Fitting a minibinder to a bacterial N-acetylneuraminic acid synthase domain

The surface this binder covers is made mostly of loops, with a helix alongside, and mixes aromatic and other nonpolar side chains with charged ones. It belongs to a bacterial N-acetylneuraminic acid synthase N-terminal domain-containing protein.

Target sequence: MNTVLIAELGENHYGRWDVCRGMVTEAAANGATIAKFQTYTANQFGPDHEWFDWFRGVEMPEDVHFEMQQLCGELGITFLSSTFTRRSTDFLVDRMGLTALKLASSRVVDFDLLEHVNDRAGQVDTVYLSTGGATIQEIQRAVECLGSIDNLSLLHCTSQYPTEDPNVNLLAIRAMQNAFPDIPIGYSDHSRGTEACLAAVALGATVLEKHFTYHTRMPGDDHEGALTPETLAQLVGQITRLETMLGREEKIPMADEKKALTQLRGKMLEVDFNP

Starting binder, 63 residues: MRFYEDAEELREELYRRLEETGIVAGNEEGWREFLEEFDYEELLKFAKGMAPAFYEELRRAAR

Computed backbone of the complex, before any changes:
């Protein structure tokens, strides 16, 4: 499979690190390319935030980051995390040694943060930027802020959890490809099921991101639109087959159909229908 | 071999173990409703992922 598939564990571990280790293990075993986390503290959102207590219960401690990084290395899956602040960026880059970062849709117009990430281009060579809620002009500004990053990918995203079918807007991938022809376009999916991810690959997406969970009906906002171990493996198999089926952008006869073409394109006789 | 007699017995102990971790606080009804639809084998599979220490106890007891 050539498509990069990011399994976003997010907050679906519920702050249970034994559960989190199991989730990483399942993501690796079922064919994800990347296991992704979110690097924040509740204090960075502020004590008055409506979800402060939730964030406090699910925020990933620094030592758990190193544990998960080591586990990913042992399992052969890439560790990735979203940064939300300069402090989180410095932790991921300077203390963890990461060469790739994720920027969430909520940060796409946080130009000070984007410039801080760009200042780290000597080590950070890869950035995945989700673009939910953003206009082409806002994305263009973000791209300019990240101008020193060698491998920038832009992910089409709709920040609705789950995303209803009319709002998925998969053709935005084409619009972004046209607007940014030199930048790989990906897709960050929050819809139910796997259809949007598979269709995004057919539209030319090279990176997919989707939440990961043990069960889509578990309490919480990020389970209904998530992959399970079973649907992750299914999606990986479907993408692998699709990549083989895409072929070339040429309408030409295939070698293996020439026999049928020879047999069926022969002259037809103008004889009566009713003998 | 089953360590618990039926799914209801396993479900109640699994809920208690999840409750002890604090994850059900503030949504006890949602978590109970979620678990009600599971049969015995589904509860074991769920426990393997979401209550791994409890799952290991069950495996050791079945030895």

At the start, binder T21 and I23 lie against target R16, while binder I23, W31 and M50 meet target Y14. Binder F34 rests on the target loop running from H215 to P219, and binder E37 forms a salt bridge with target R217.

All structures and binding outcomes here are computed predictions, not measurements. Each candidate carries a mutation in the binder and is compared with the baseline, the best design so far.

Q: Is N27M predicted to hurt or help binding to the target?

A: Neither. Binder loop residue N27 only grazes target P219, whereas methionine lies against both P219 and Y14. The added nonpolar contact brings no clear gain, and the baseline stands.

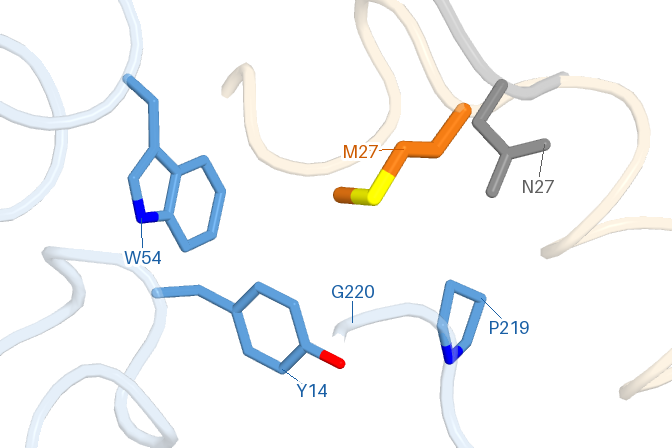
N27M beside target Y14, W54, P219 and G220, with the old side chain gray, the new one orange and target residues blue. In every panel, a dashed line is a polar contact in that particular model; the text counts only contacts that most of the models share.

Q: Relative to the baseline, is I23E expected to bind more tightly or more loosely?

A: More loosely. In the binder loop, isoleucine sits against target Y14 and R16. Glutamate keeps both contacts and adds a salt bridge to R16, but that probably fails to repay the cost of partly burying a charge. I23 stays.

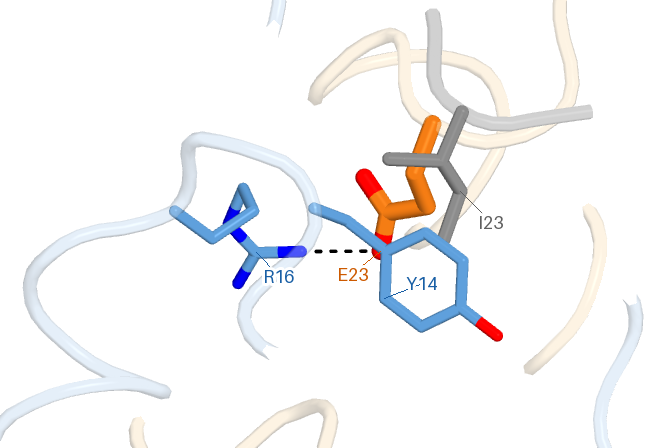
I23E with target Y14 and R16.

Q: Could I23A cost the binder some of its grip?

A: Yes, the predicted grip loosens. Alanine loses target R16 and scarcely reaches Y14. Together with the glutamate result, this suggests that the position needs nonpolar bulk, and I23 is retained.

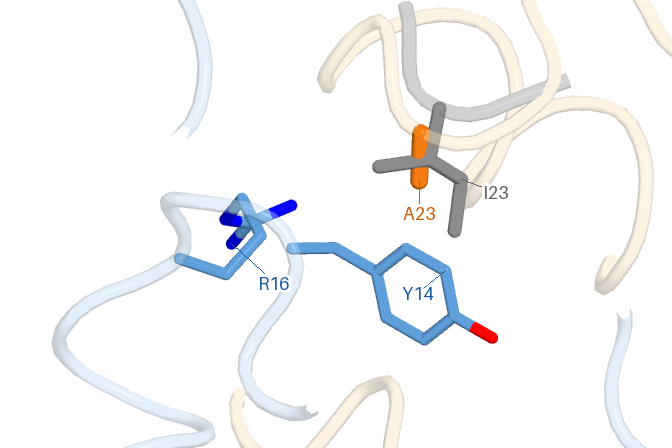
I23A with target Y14 and R16.

Q: What is the predicted consequence of F46I for target engagement?

A: Probably stronger engagement. On binder helix 3, phenylalanine contacts target M218, while isoleucine contacts target H215 instead. Binder K45 loses its salt bridge to target E230, and binder M50 loses touch with target Y214. The smaller, branched side chain may fit the target loop better, though the contacts alone do not explain the gain. F46I enters the baseline.

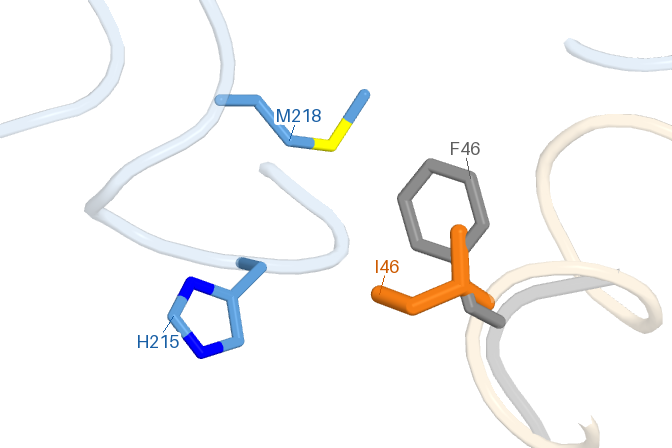
F46I with target H215 and M218.

Q: Does F34L hurt or help modelled binding?

A: It hurts badly. From binder helix 2, phenylalanine spans target H215, R217, M218 and P219, and leucine gives up H215. Elsewhere, binder F38 gains contact with target R217, and binder E42 and K45 form salt bridges to target R217 and E230, respectively. These apparently cannot replace the broad face of the ring, so F34 stays.

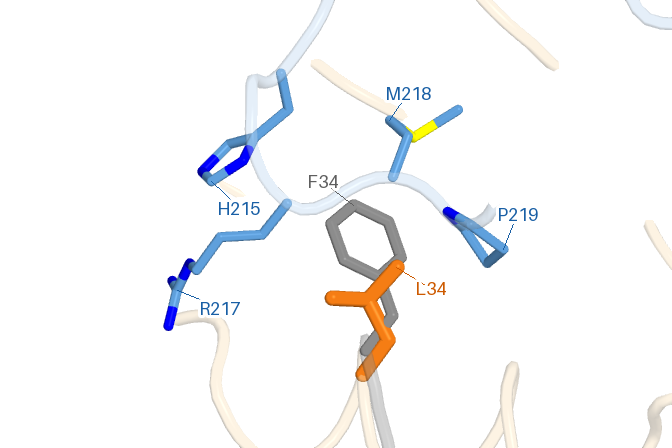
F34L with target H215, R217, M218 and P219.

Q: Is the G30E candidate predicted to be a tighter or a looser binder than the baseline?

A: Neither; computed affinity is about the same. Glycine on binder helix 2 just brushes target P219, and glutamate makes fuller contact. Proline offers no partner for the charge, which may limit the benefit. The mutation is not kept.

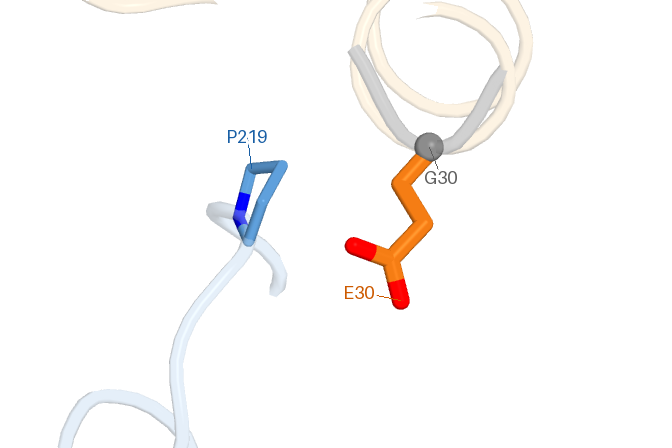
G30E with target P219.

Q: Could R59K weaken the binder's hold on the target?

A: No, the modelled hold stays much as before. Neither arginine nor lysine makes a lasting target contact from this spot on binder helix 4, and the positive charge is preserved. The baseline is unchanged.

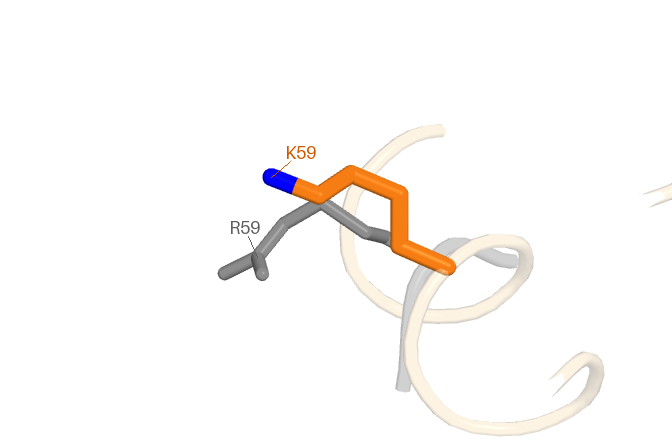
R59K, with no target residue close enough to be drawn.

Q: How is M50F expected to affect target engagement?

A: Probably much weaker engagement. Methionine on binder helix 3 nestles among target Y14, V19 and M218. With phenylalanine, the binder cannot be placed reliably, so there are no new contacts to interpret. A rigid ring may be too bulky for a space that accepts a flexible chain. The candidate is dropped.

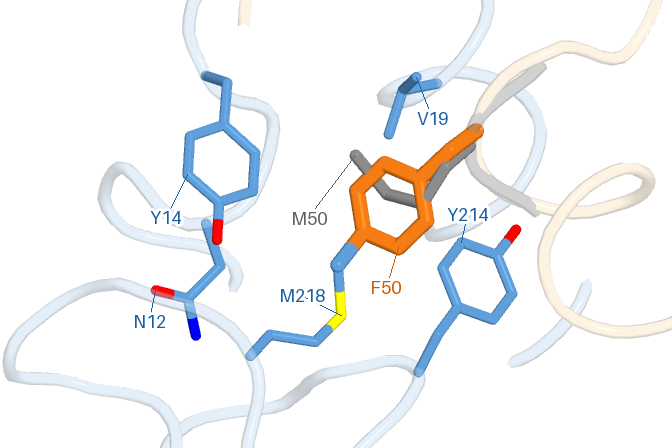
M50F with target N12, Y14, V19, Y214 and M218.

Q: Would F34W hurt or help predicted binding?

A: It hurts greatly. Phenylalanine covers target H215, R217, M218 and P219, but the tryptophan candidate has no trustworthy bound arrangement. Since leucine also fares poorly, the site seems to need a particular size and shape, beyond mere hydrophobicity. F34 remains.

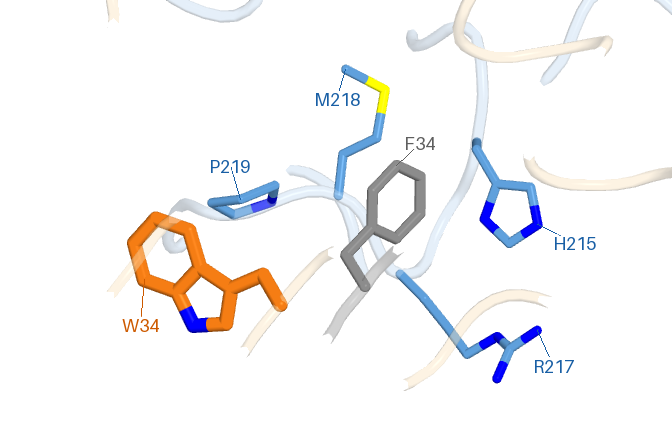
F34W with target H215, R217, M218 and P219.

Q: Compared with the baseline, does M50V give tighter or looser computed binding?

A: Tighter. Valine keeps target M218 but gives up methionine's contacts with target Y14 and V19, and binder T21 loses its hydrogen bond to target R16. These losses do not account for the gain. One reading, consistent with the phenylalanine result, is that a compact side chain relieves crowding. M50V joins F46I in the baseline.

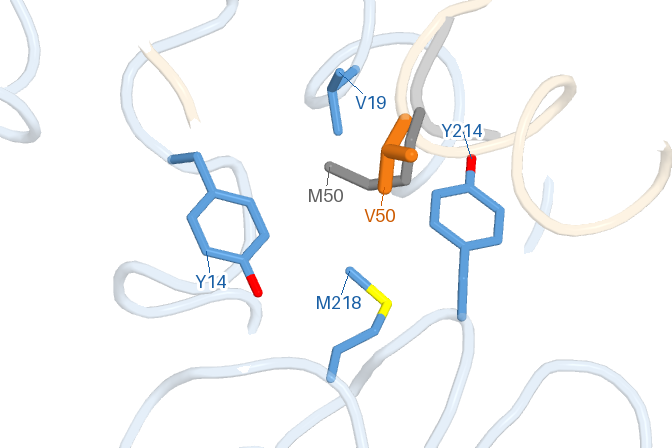
M50V with target Y14, V19, Y214 and M218.

Q: On this baseline, could N27M cost the binder some grip?

A: No, the predicted grip tightens. Where asparagine only skims target P219, methionine lies against target Y14, W54 and P219, and binder W31 gains contact with target M218.

The earlier N27M candidate lacks the contact with target W54, so reaching that ring may be what makes the long nonpolar chain useful now. Both F46I and M50V have arrived in between, and neither can be singled out as enabling it. N27M is carried forward.

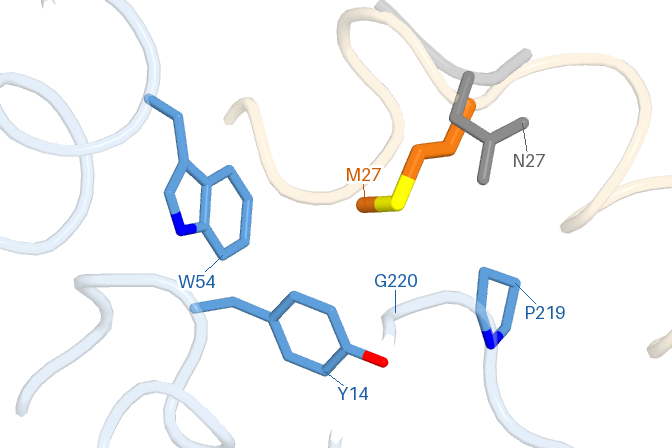
N27M with target Y14, W54, P219 and G220.

Q: What does the prediction say about I23V and target engagement?

A: Probably no change in engagement. Valine preserves isoleucine's contacts with target Y14 and R16. Unlike alanine or glutamate, it offers a branched, wholly nonpolar side chain, which appears to be enough. The baseline keeps I23.

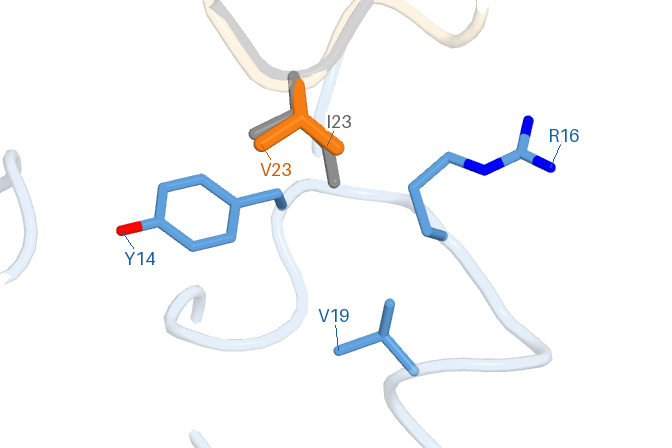
I23V with target Y14, R16 and V19.

Q: Is G49Y expected to hurt or help binding?

A: It hurts. Glycine on binder helix 3 lightly touches target V19 and Y214. Tyrosine presses against target E26 and Y214, while binder W31 loses target M218. The large ring may nudge the binder out of a better fit nearby. G49 stays.

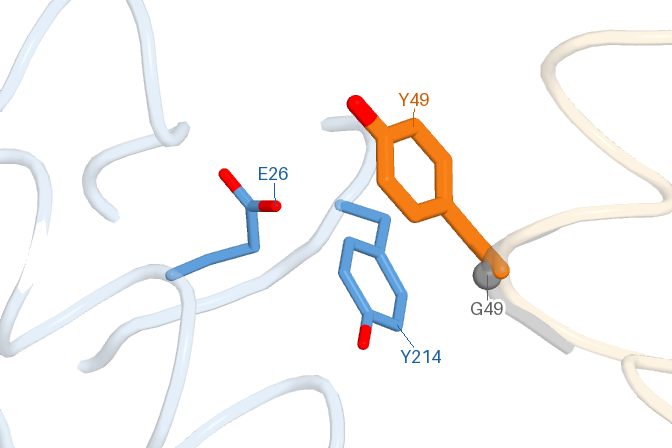
G49Y with target E26 and Y214.

Q: Against the baseline, is K48R modelled as a tighter or a looser binder?

A: Neither; predicted affinity roughly matches. This position on binder helix 3 has no persistent target contact with either positively charged side chain, and the mutation is set aside.

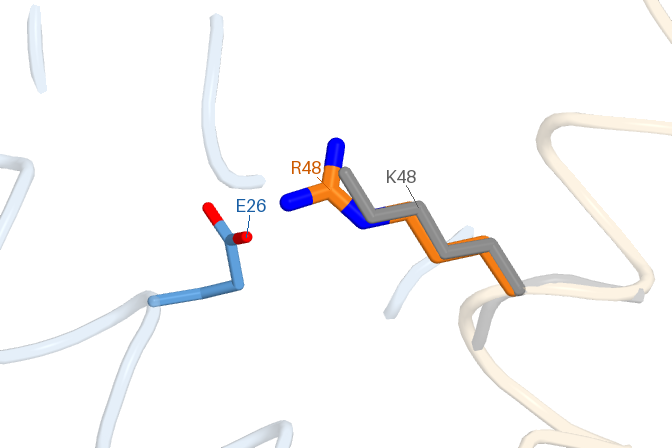
K48R with target E26.

Q: Might D6S loosen the binder's grip?

A: No, the expected grip is about as before. Neither aspartate nor serine at this binder loop position engages the target steadily, which probably explains why removing the charge matters little. The baseline stands.

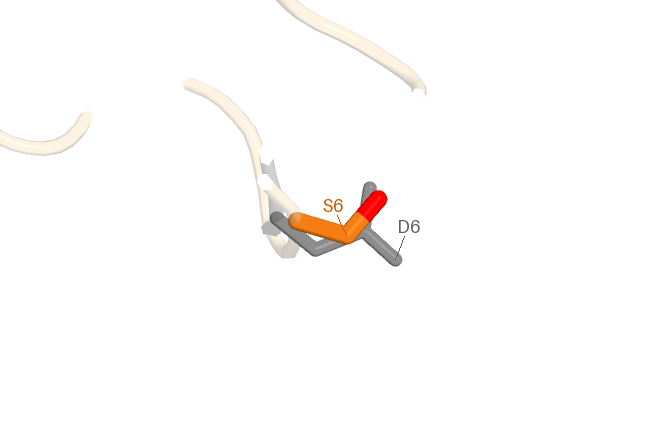
D6S, with no target residue near enough to be drawn.

Q: What effect on target engagement is predicted for I46F?

A: Probably weaker engagement. Restoring phenylalanine trades contact with target H215 for target M218, while binder W31 and V50 both lose their contacts with that methionine. The ring may compete with its neighbours for the same surface. Isoleucine is favored in both backgrounds tested, and it stays.

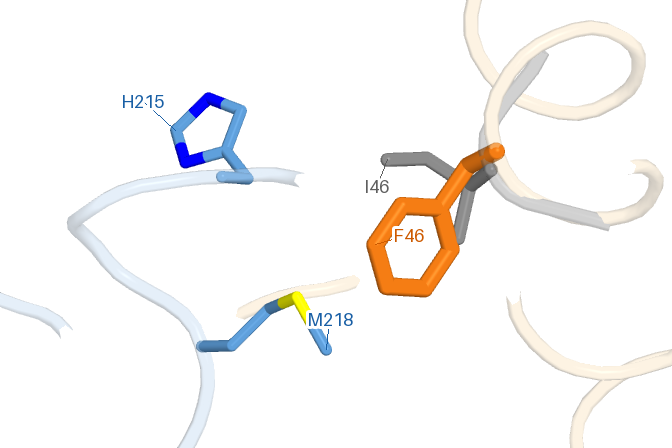
I46F with target H215 and M218.

The best design overall carries N27M, F46I and M50V. It is predicted to bind far better than the starting design, and its interface is modelled with confidence.

Final sequence: MRFYEDAEELREELYRRLEETGIVAGMEEGWREFLEEFDYEELLKIAKGVAPAFYEELRRAAR

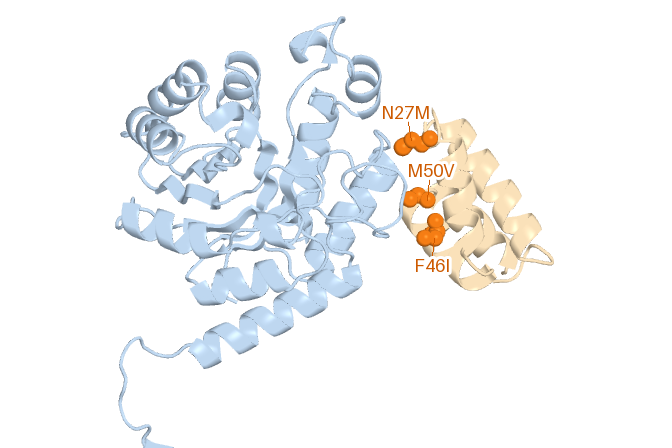
The whole final complex, with the target pale blue, the binder pale orange and the side chains that differ from the start as orange spheres.

The predictions favor a binder that lays well-fitted nonpolar side chains over target Y14 and the target loop from H215 to P219. Binder position 34 is demanding, with phenylalanine far ahead of both leucine and tryptophan. Binder position 23 suits isoleucine or valine against target Y14 and R16. On binder helix 3, compact branched residues do best, with I46 against target H215 and V50 against target M218. With those in place, binder M27 adds a flexible reach to target Y14, W54 and P219.

Binder T21, W31, F38 and P52 and the salt bridge from binder E37 to target R217 complete the modelled interface, although no candidate tests them directly.

The predictions argue against aromatic rings at binder positions 46, 49 and 50, and against a negative charge or a very small side chain at binder position 23. The mutations tried away from the interface make little difference. On this surface, a side chain's size and shape appear to be better guides to predicted binding than an extra contact or salt bridge.